A tyrosine on a β-strand marked the centre of the binding site on the target, a PqqD family protein from Chloroflexota. The starting 93-residue minibinder paired a strand with it, laid a helix alongside, and extended its N-terminal loop over the target's helices. All structures and binding outcomes described here were computed rather than measured.

Target sequence: MLKLRESIIVKSVGDEGIIVDMEKGQYISLNQTALEMIEAMRKSVDRKEVVLRLLDLMDVGRDTLEHDLNALCGRLIELDLVVEE

Starting binder, the first running best: QKIPAEDPENRFDLEDNRLVFRGKSINADLKEGEISERALYAMREVVAEELAKEFKEAGITEEKKETLIAPHKGKLRVAEITVKDNKASIKEL

Predicted starting complex, target first:
Amino acid sequence: MLKLRESIIVKSVGDEGIIVDMEKGQYISLNQTALEMIEAMRKSVDRKEVVLRLLDLMDVGRDTLEHDLNALCGRLIELDLVVEE
Amino acid sequence: QKIPAEDPENRFDLEDNRLVFRGKSINADLKEGEISERALYAMREVVAEELAKEFKEAGITEEKKETLIAPHKGKLRVAEITVKDNKASIKEL
């Protein structure tokens, strides 16, 4: 399962969020949906749990959620914010 | 009380923003969709807090200054973080 690097800091800012990576000198802004997806990834032991948490939290169809979660994970890989565990 | 994520305008969004800090940045991009003023200030506070923690763990108490440069709204915003005695302050330049 993809896990966020321990070096990144996730911070909520109202309904939105940011990620700060002190090591790379990078920060990323997150809308509410992205923030909650990332928080679910941090709290969960596997993808099944991530999806169940997000379906419980969001008014979204499962197919849309899984597609968006895949896209989010792709972006996190591009930004080098995750490792495989 | 669910987040209405099915609507296209509420689907996830994240924007890659780079900052120049300790000479560590590949791209200081001024791209469309830059962060809010609130997010910029939150970023500065996080960096300041983490620097203070690093200095405390390393036993560094003398005054150190770090410069943060980040794109925001089509220009480069510059802040100076001063850490002394494990406390940080932030000043826009």

## L14T and E15Q

Binder Leu14 lay against target Ile28 and Arg75, while Glu15 paired its backbone with target Ser29. The mutant was predicted to bind far more weakly than the running best. No reliable pose emerged, so the loss of leucine's hydrophobic bulk remained only a possible cause.

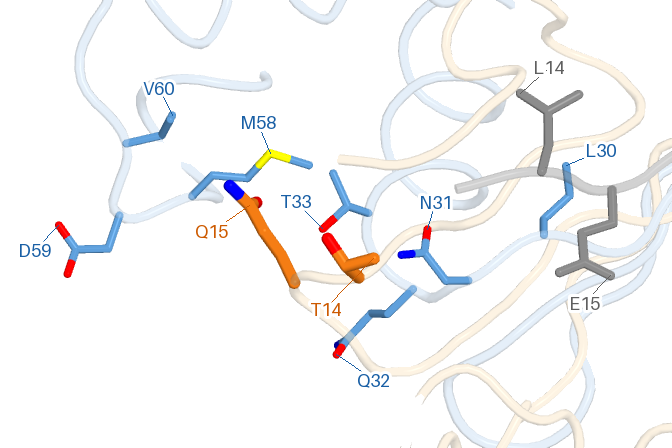
L14T and E15Q laid onto the earlier pose near target Asn31 and Thr33, with old side chains gray, new ones orange and target residues blue. These views use one predicted model apiece and draw its polar contacts as dashes; the text goes by what most predictions agree on, which may be fewer bonds.

## L19I and A70I

Binder Leu19 and Ala70 both touched the central target tyrosine, Tyr27, and Leu19 paired with target Gly25. Relative to the running best, predicted binding deteriorated sharply. The complex could not be modelled with confidence, and neither replacement could be singled out.

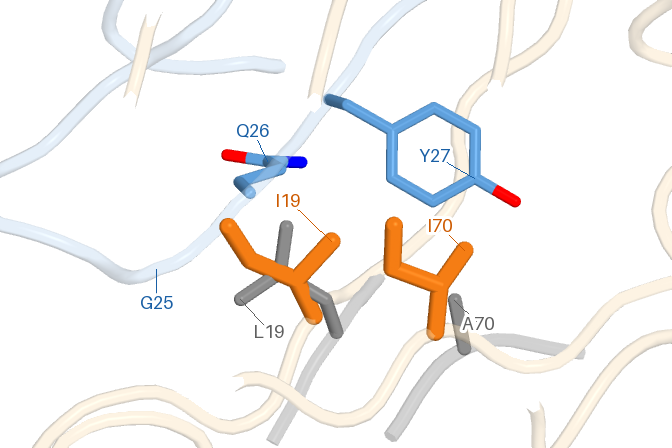
L19I and A70I beside target Gly25, Gln26 and Tyr27.

## I3K and P71W

Binder Ile3 rested on target Glu36 and Leu57, while Pro71 grazed target Tyr27. The computed effect on binding was unfavorable. Lys3 formed a salt bridge with Glu36 and Trp71 found no lasting partner, suggesting that the charge pair did not repay the lost packing.

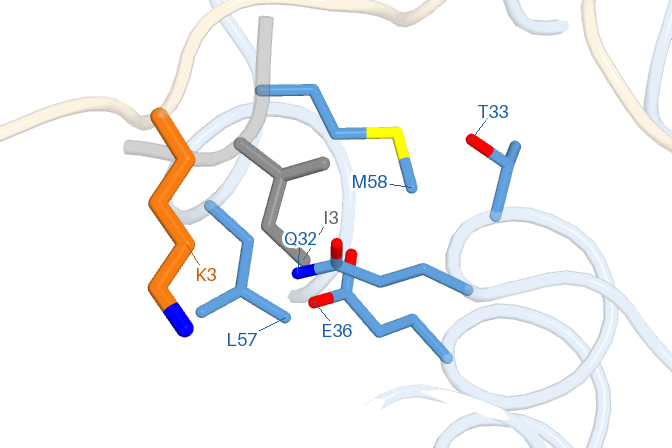
I3K near target Glu36 and Leu57.

## A39L and E50Q

On the binder helix, Ala39 scarcely reached target Val13 and Ile18, and Glu50 met target Ile9 and Met22. In prediction, this mutant looked like an improvement, and it became the running best. Leu39 packed against target Val13, Glu16 and Ile18, while Gln50 kept the old partners. Fuller coverage of the hydrophobic patch probably helped, though removing a charge may also have contributed.

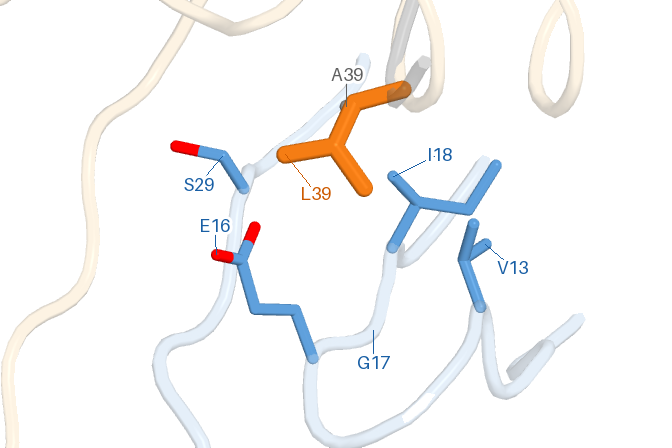
A39L facing target Val13, Glu16 and Ile18.

## N17H and L19I

Binder Asn17 and Leu19 made backbone hydrogen bonds with target Tyr27 and Gly25, respectively. Predicted affinity went up, and both replacements were carried forward. His17 kept its pairing, reached target Ile28 and hydrogen-bonded to target Ser29, whereas Ile19 touched only Tyr27. Histidine therefore seemed the likelier contributor, although it was not tested alone.

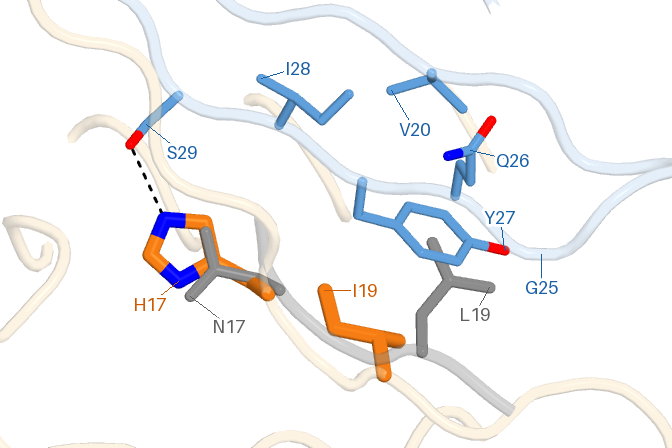
N17H and L19I along target Gly25, Tyr27 and Ser29.

## A5L and P8E

Binder Ala5 touched target Met58 and Val60 and paired with target Asp59; Pro8 had no stable contact. The replacements badly hurt modelled binding. Leu5 added target Thr33 and Leu65, but both it and binder Glu6 lost backbone bonds to Asp59. Glu8 remained unengaged, and removing the rigid proline may have loosened the loop.

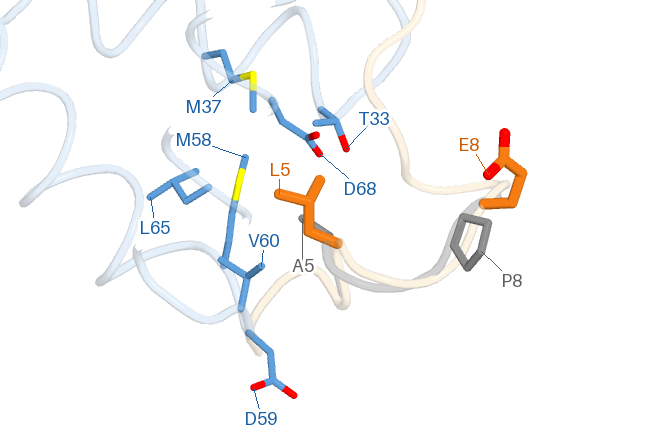
A5L and P8E with target Thr33, Met58, Val60 and Leu65.

## D13S and K31L

Binder Asp13 hydrogen-bonded to target Asn31, while Lys31 had no regular partner. Much weaker binding than the running best was expected of this mutant. Ser13 kept the same bonds and Leu31 stayed free, so contacts at these positions did not explain the decline.

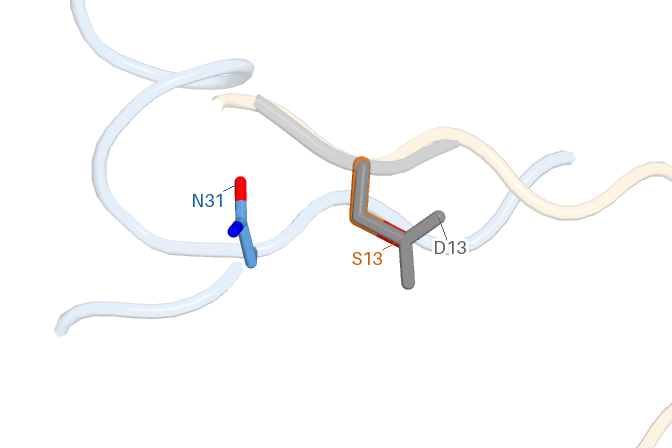
D13S beside target Asn31.

## I3M and S36Y

Binder Ile3 now contacted target Gln32, Glu36 and Met58, and Ser36 brushed target Glu16. Against the running best, computed binding worsened greatly. Met3 added packing against target Thr33 and Leu57, but Tyr36 made no steady contact and the binder helix lost several, perhaps displaced by the bulky ring.

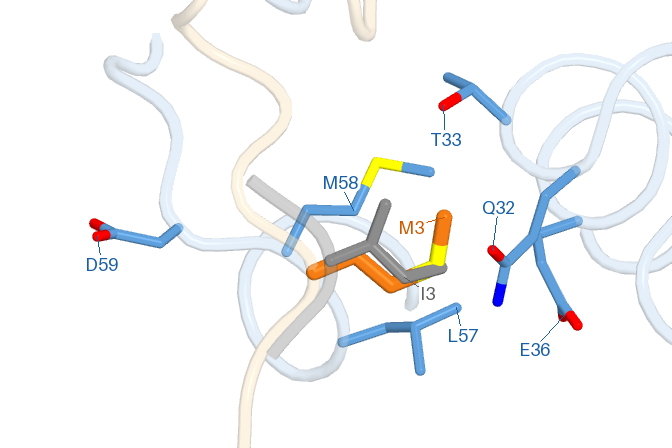
I3M among target Gln32, Glu36, Leu57 and Met58.

## A5L and D16V

Binder Ala5 lay on target Met58 and Val60, and Asp16 on target Leu79. The predicted effect was favorable, and both replacements entered the running best. Leu5 added target Thr33 while keeping its backbone bond to target Asp59. Val16 added target Gln26 and plausibly suited the nonpolar Leu79 better than a carboxylate had. The earlier decline with A5L thus pointed to P8E or to that combination.

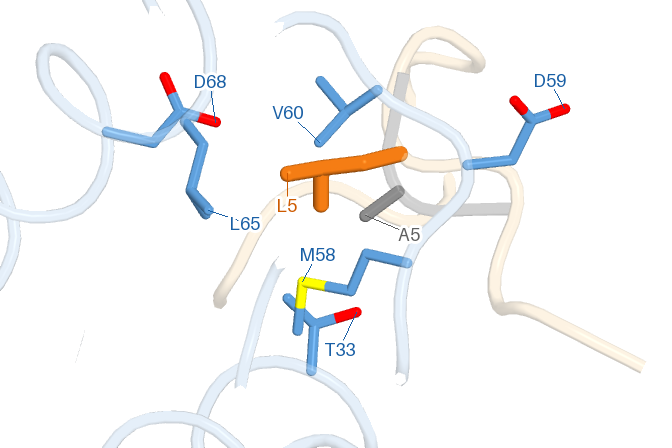
A5L near target Thr33, Met58, Asp59 and Val60.

## N10F and L40I

The backbone of binder Asn10 hydrogen-bonded to target Thr33, and Leu40 skimmed target Tyr27. As modelled, the mutant looked like a step backward. Ile40 remained marginal, while Phe10 lost the bond without gaining a partner, possibly because the loop shifted.

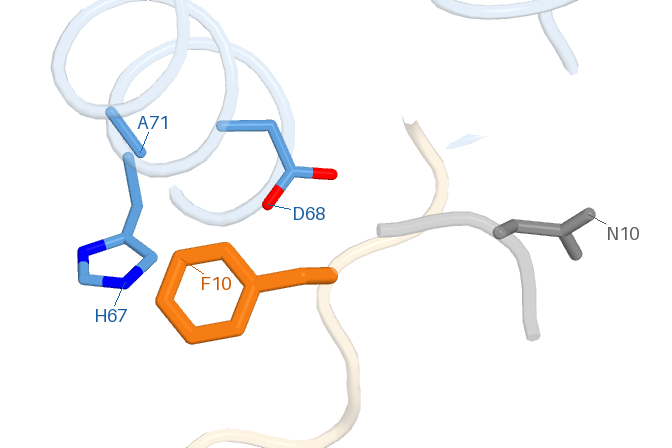
N10F near target His67, Asp68 and Ala71, with the old binder laid onto the new pose.

## P4R and M43Q

Binder Pro4 lightly touched target Asp59, and Met43 leaned on target Tyr27. Predicted affinity fell steeply. Both new residues kept those partners, but binder Lys2 and Leu5 lost hydrogen bonds to the target backbone. A slacker loop or a polar amide against the ring could have been responsible.

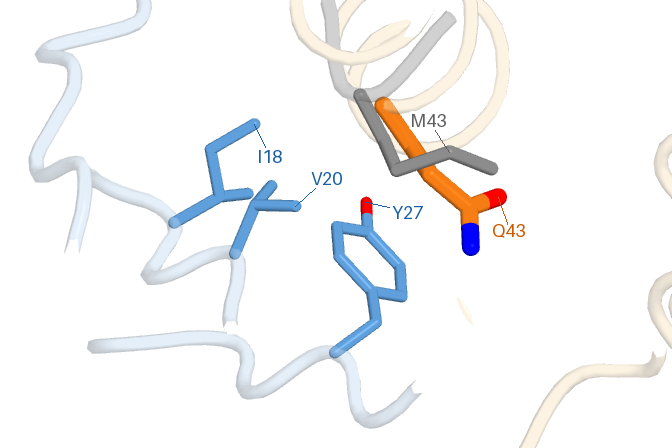
M43Q beside target Ile18, Val20 and Tyr27.

## R38M and A42Q

Binder Arg38 packed against target Val13, while Ala42 only just reached target Val13 and Ile18. The change severely hurt predicted binding. Met38 and Gln42 both touched Val13, so the contacts offered no clear cause; crowding at position 42 was one possibility.

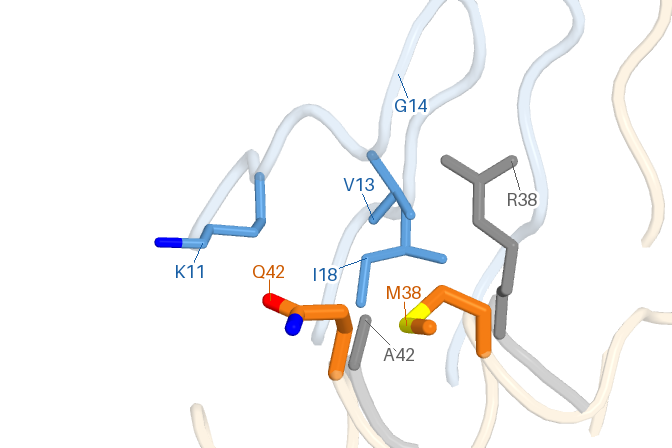
R38M and A42Q around target Val13 and Ile18.

## R11G and I19L

Binder Arg11 formed a salt bridge with target Asp68, and Ile19 lay along target Gly25 to Tyr27. The mutant was expected to bind on par with the running best and was not retained. Gly11 lost the bridge but kept a backbone bond to target Asn31, and Leu19 matched isoleucine's contacts. The bridge appeared dispensable.

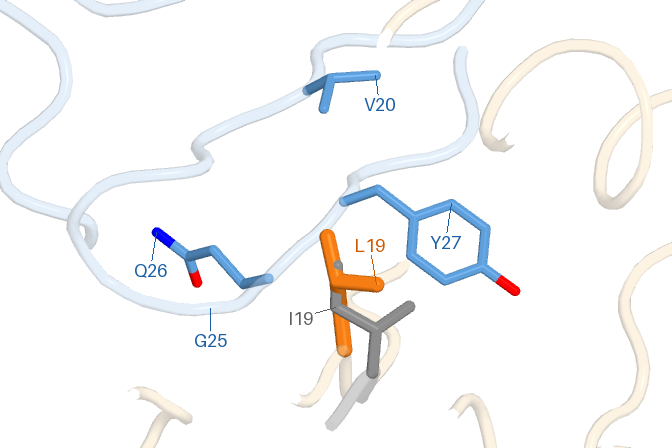
I19L beside target Gly25, Gln26 and Tyr27.

## S25I and L39N

Binder Ser25 grazed target Lys24 and Gly25, while Leu39 covered target Val13 and Ile18. Relative to the running best, modelled binding deteriorated markedly. Asn39 exchanged Val13 for target Tyr27, Ile25 found no partner, and binder Ile26 lost a backbone bond. A polar residue probably suited the hydrophobic patch poorly, though the loop was also disturbed.

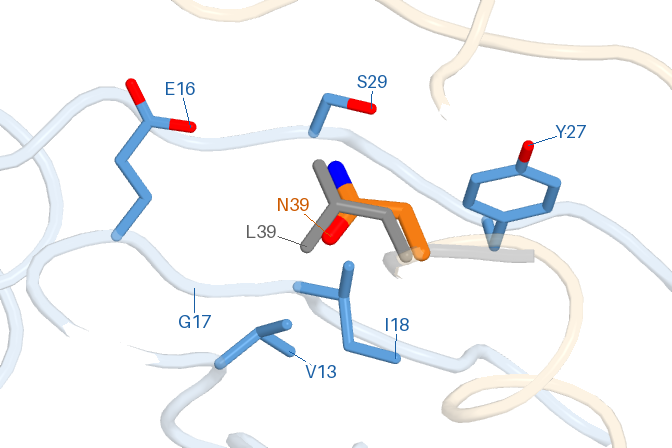
L39N near target Val13, Ile18 and Tyr27.

## R11M and I19L

Binder Arg11, bridged to target Asp68, was again replaced along with Ile19, which lay against target Tyr27. The computed verdict was neutral, and the running best stood. Met11 packed against Asp68 and Leu19 preserved the strand contacts, further suggesting that position 11 needed no charge.

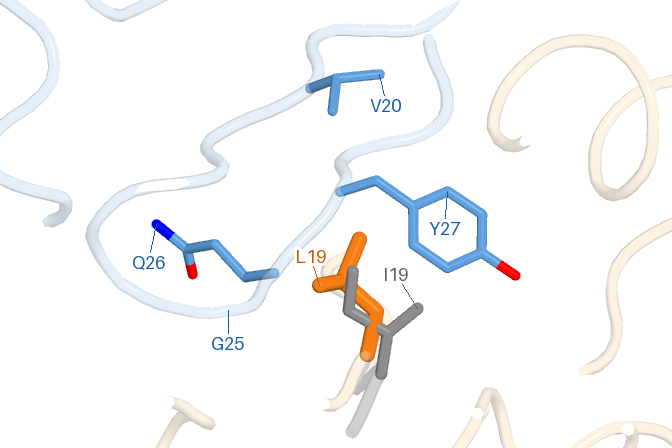
I19L with target Val20, Gly25 and Tyr27.

## I3L and A42I

Binder Ile3 touched target Gln32, and Ala42 sat at the fringe of target Val13 and Ile18. The prediction looked like a long step backward. Leu3 added target Met58 and Ile42 pressed on Val13, but binder Leu39 lost Ile18. The larger residue may have wedged the helix away.

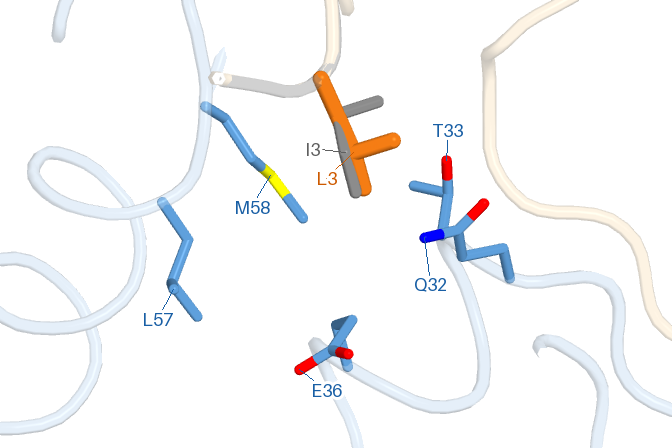
I3L near target Gln32 and Met58.

## V16I and A42V

Binder Val16 contacted target Gln26 and Leu79, while Ala42 brushed target Val13 and Ile18. Computed affinity dropped substantially. Ile16 kept only Leu79, Val42 packed against Val13, and binder Lys24 and Ile26 lost contacts. Either enlargement might have spoiled a close fit.

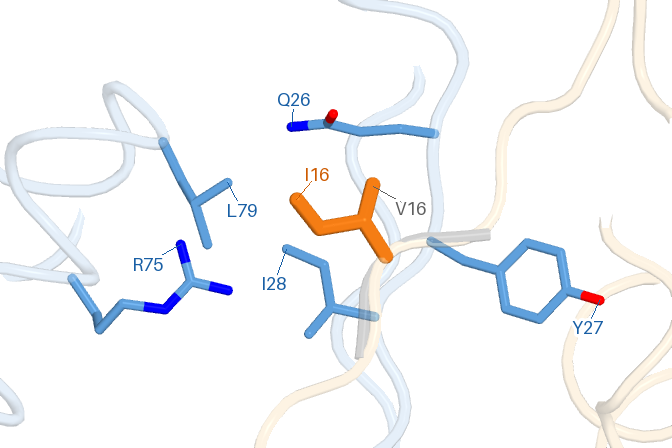
V16I near target Gln26 and Leu79.

## I3A and R18L

Binder Ile3 touched target Gln32 and paired with target Leu57 and Asp59; Arg18 hardly reached target Gly25 and Tyr27. These replacements greatly hurt predicted binding. Leu18 stayed peripheral, but Ala3 lost its hold and its loop neighbours shed hydrogen bonds, suggesting that isoleucine had anchored the segment.

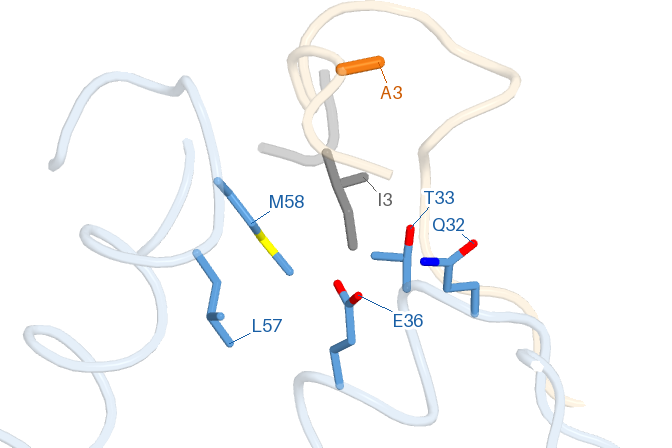
I3A near target Gln32, Glu36 and Leu57.

## F12T and D13L

Binder Phe12 nestled among target Thr33, Ala34, Met37, Ala71 and Leu72, and Asp13 bonded to target Asn31. The mutant was predicted to bind far more weakly than the running best. Leu13 preserved the backbone bonds, while Thr12 hydrogen-bonded to target Asp68 but lost Ala71 and Leu72, probably leaving the pocket underfilled.

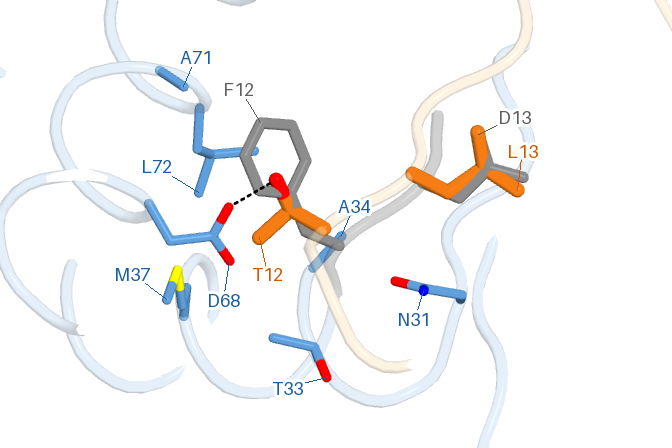
F12T and D13L among target Asn31, Met37, Asp68 and Leu72.

## The best design and what the target favored

The best design carried A5L, D16V, N17H, L19I, A39L and E50Q, and was predicted to bind far better than the starting binder.

Final sequence: QKIPLEDPENRFDLEVHRIVFRGKSINADLKEGEISERLLYAMREVVAEQLAKEFKEAGITEEKKETLIAPHKGKLRVAEITVKDNKASIKEL

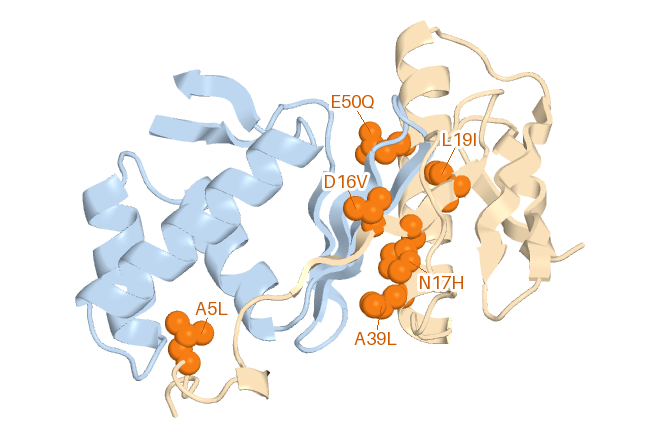
The final complex, with the target pale blue, the binder pale orange and side chains that differ from the start as orange spheres.

Because replacements came in pairs, preferences at single positions remained inferences. The predictions favored a binder strand, residues 13 to 19, paired with the target backbone from Gly25 to Asn31. Along and beside it, they favored aromatic Phe12 in the pocket between the target's helices, aliphatic Leu14 and Val16, and His17 bonding to target Ser29. Position 19 accepted leucine or isoleucine, and position 11 tolerated loss of its charge.

In the binder loop, the predictions favored Ile3 and Leu5, with backbone bonds to target Asp59 intact. On the helix, they favored nonpolar Leu39 and Met43 over target Val13, Ile18 and Tyr27, with neutral Gln50 against target Ile9 and Met22. They disfavored mutants that enlarged binder Ala42, replaced Ile3, removed Pro4 or Pro8, or put polar side chains at positions 12, 14, 39 or 43.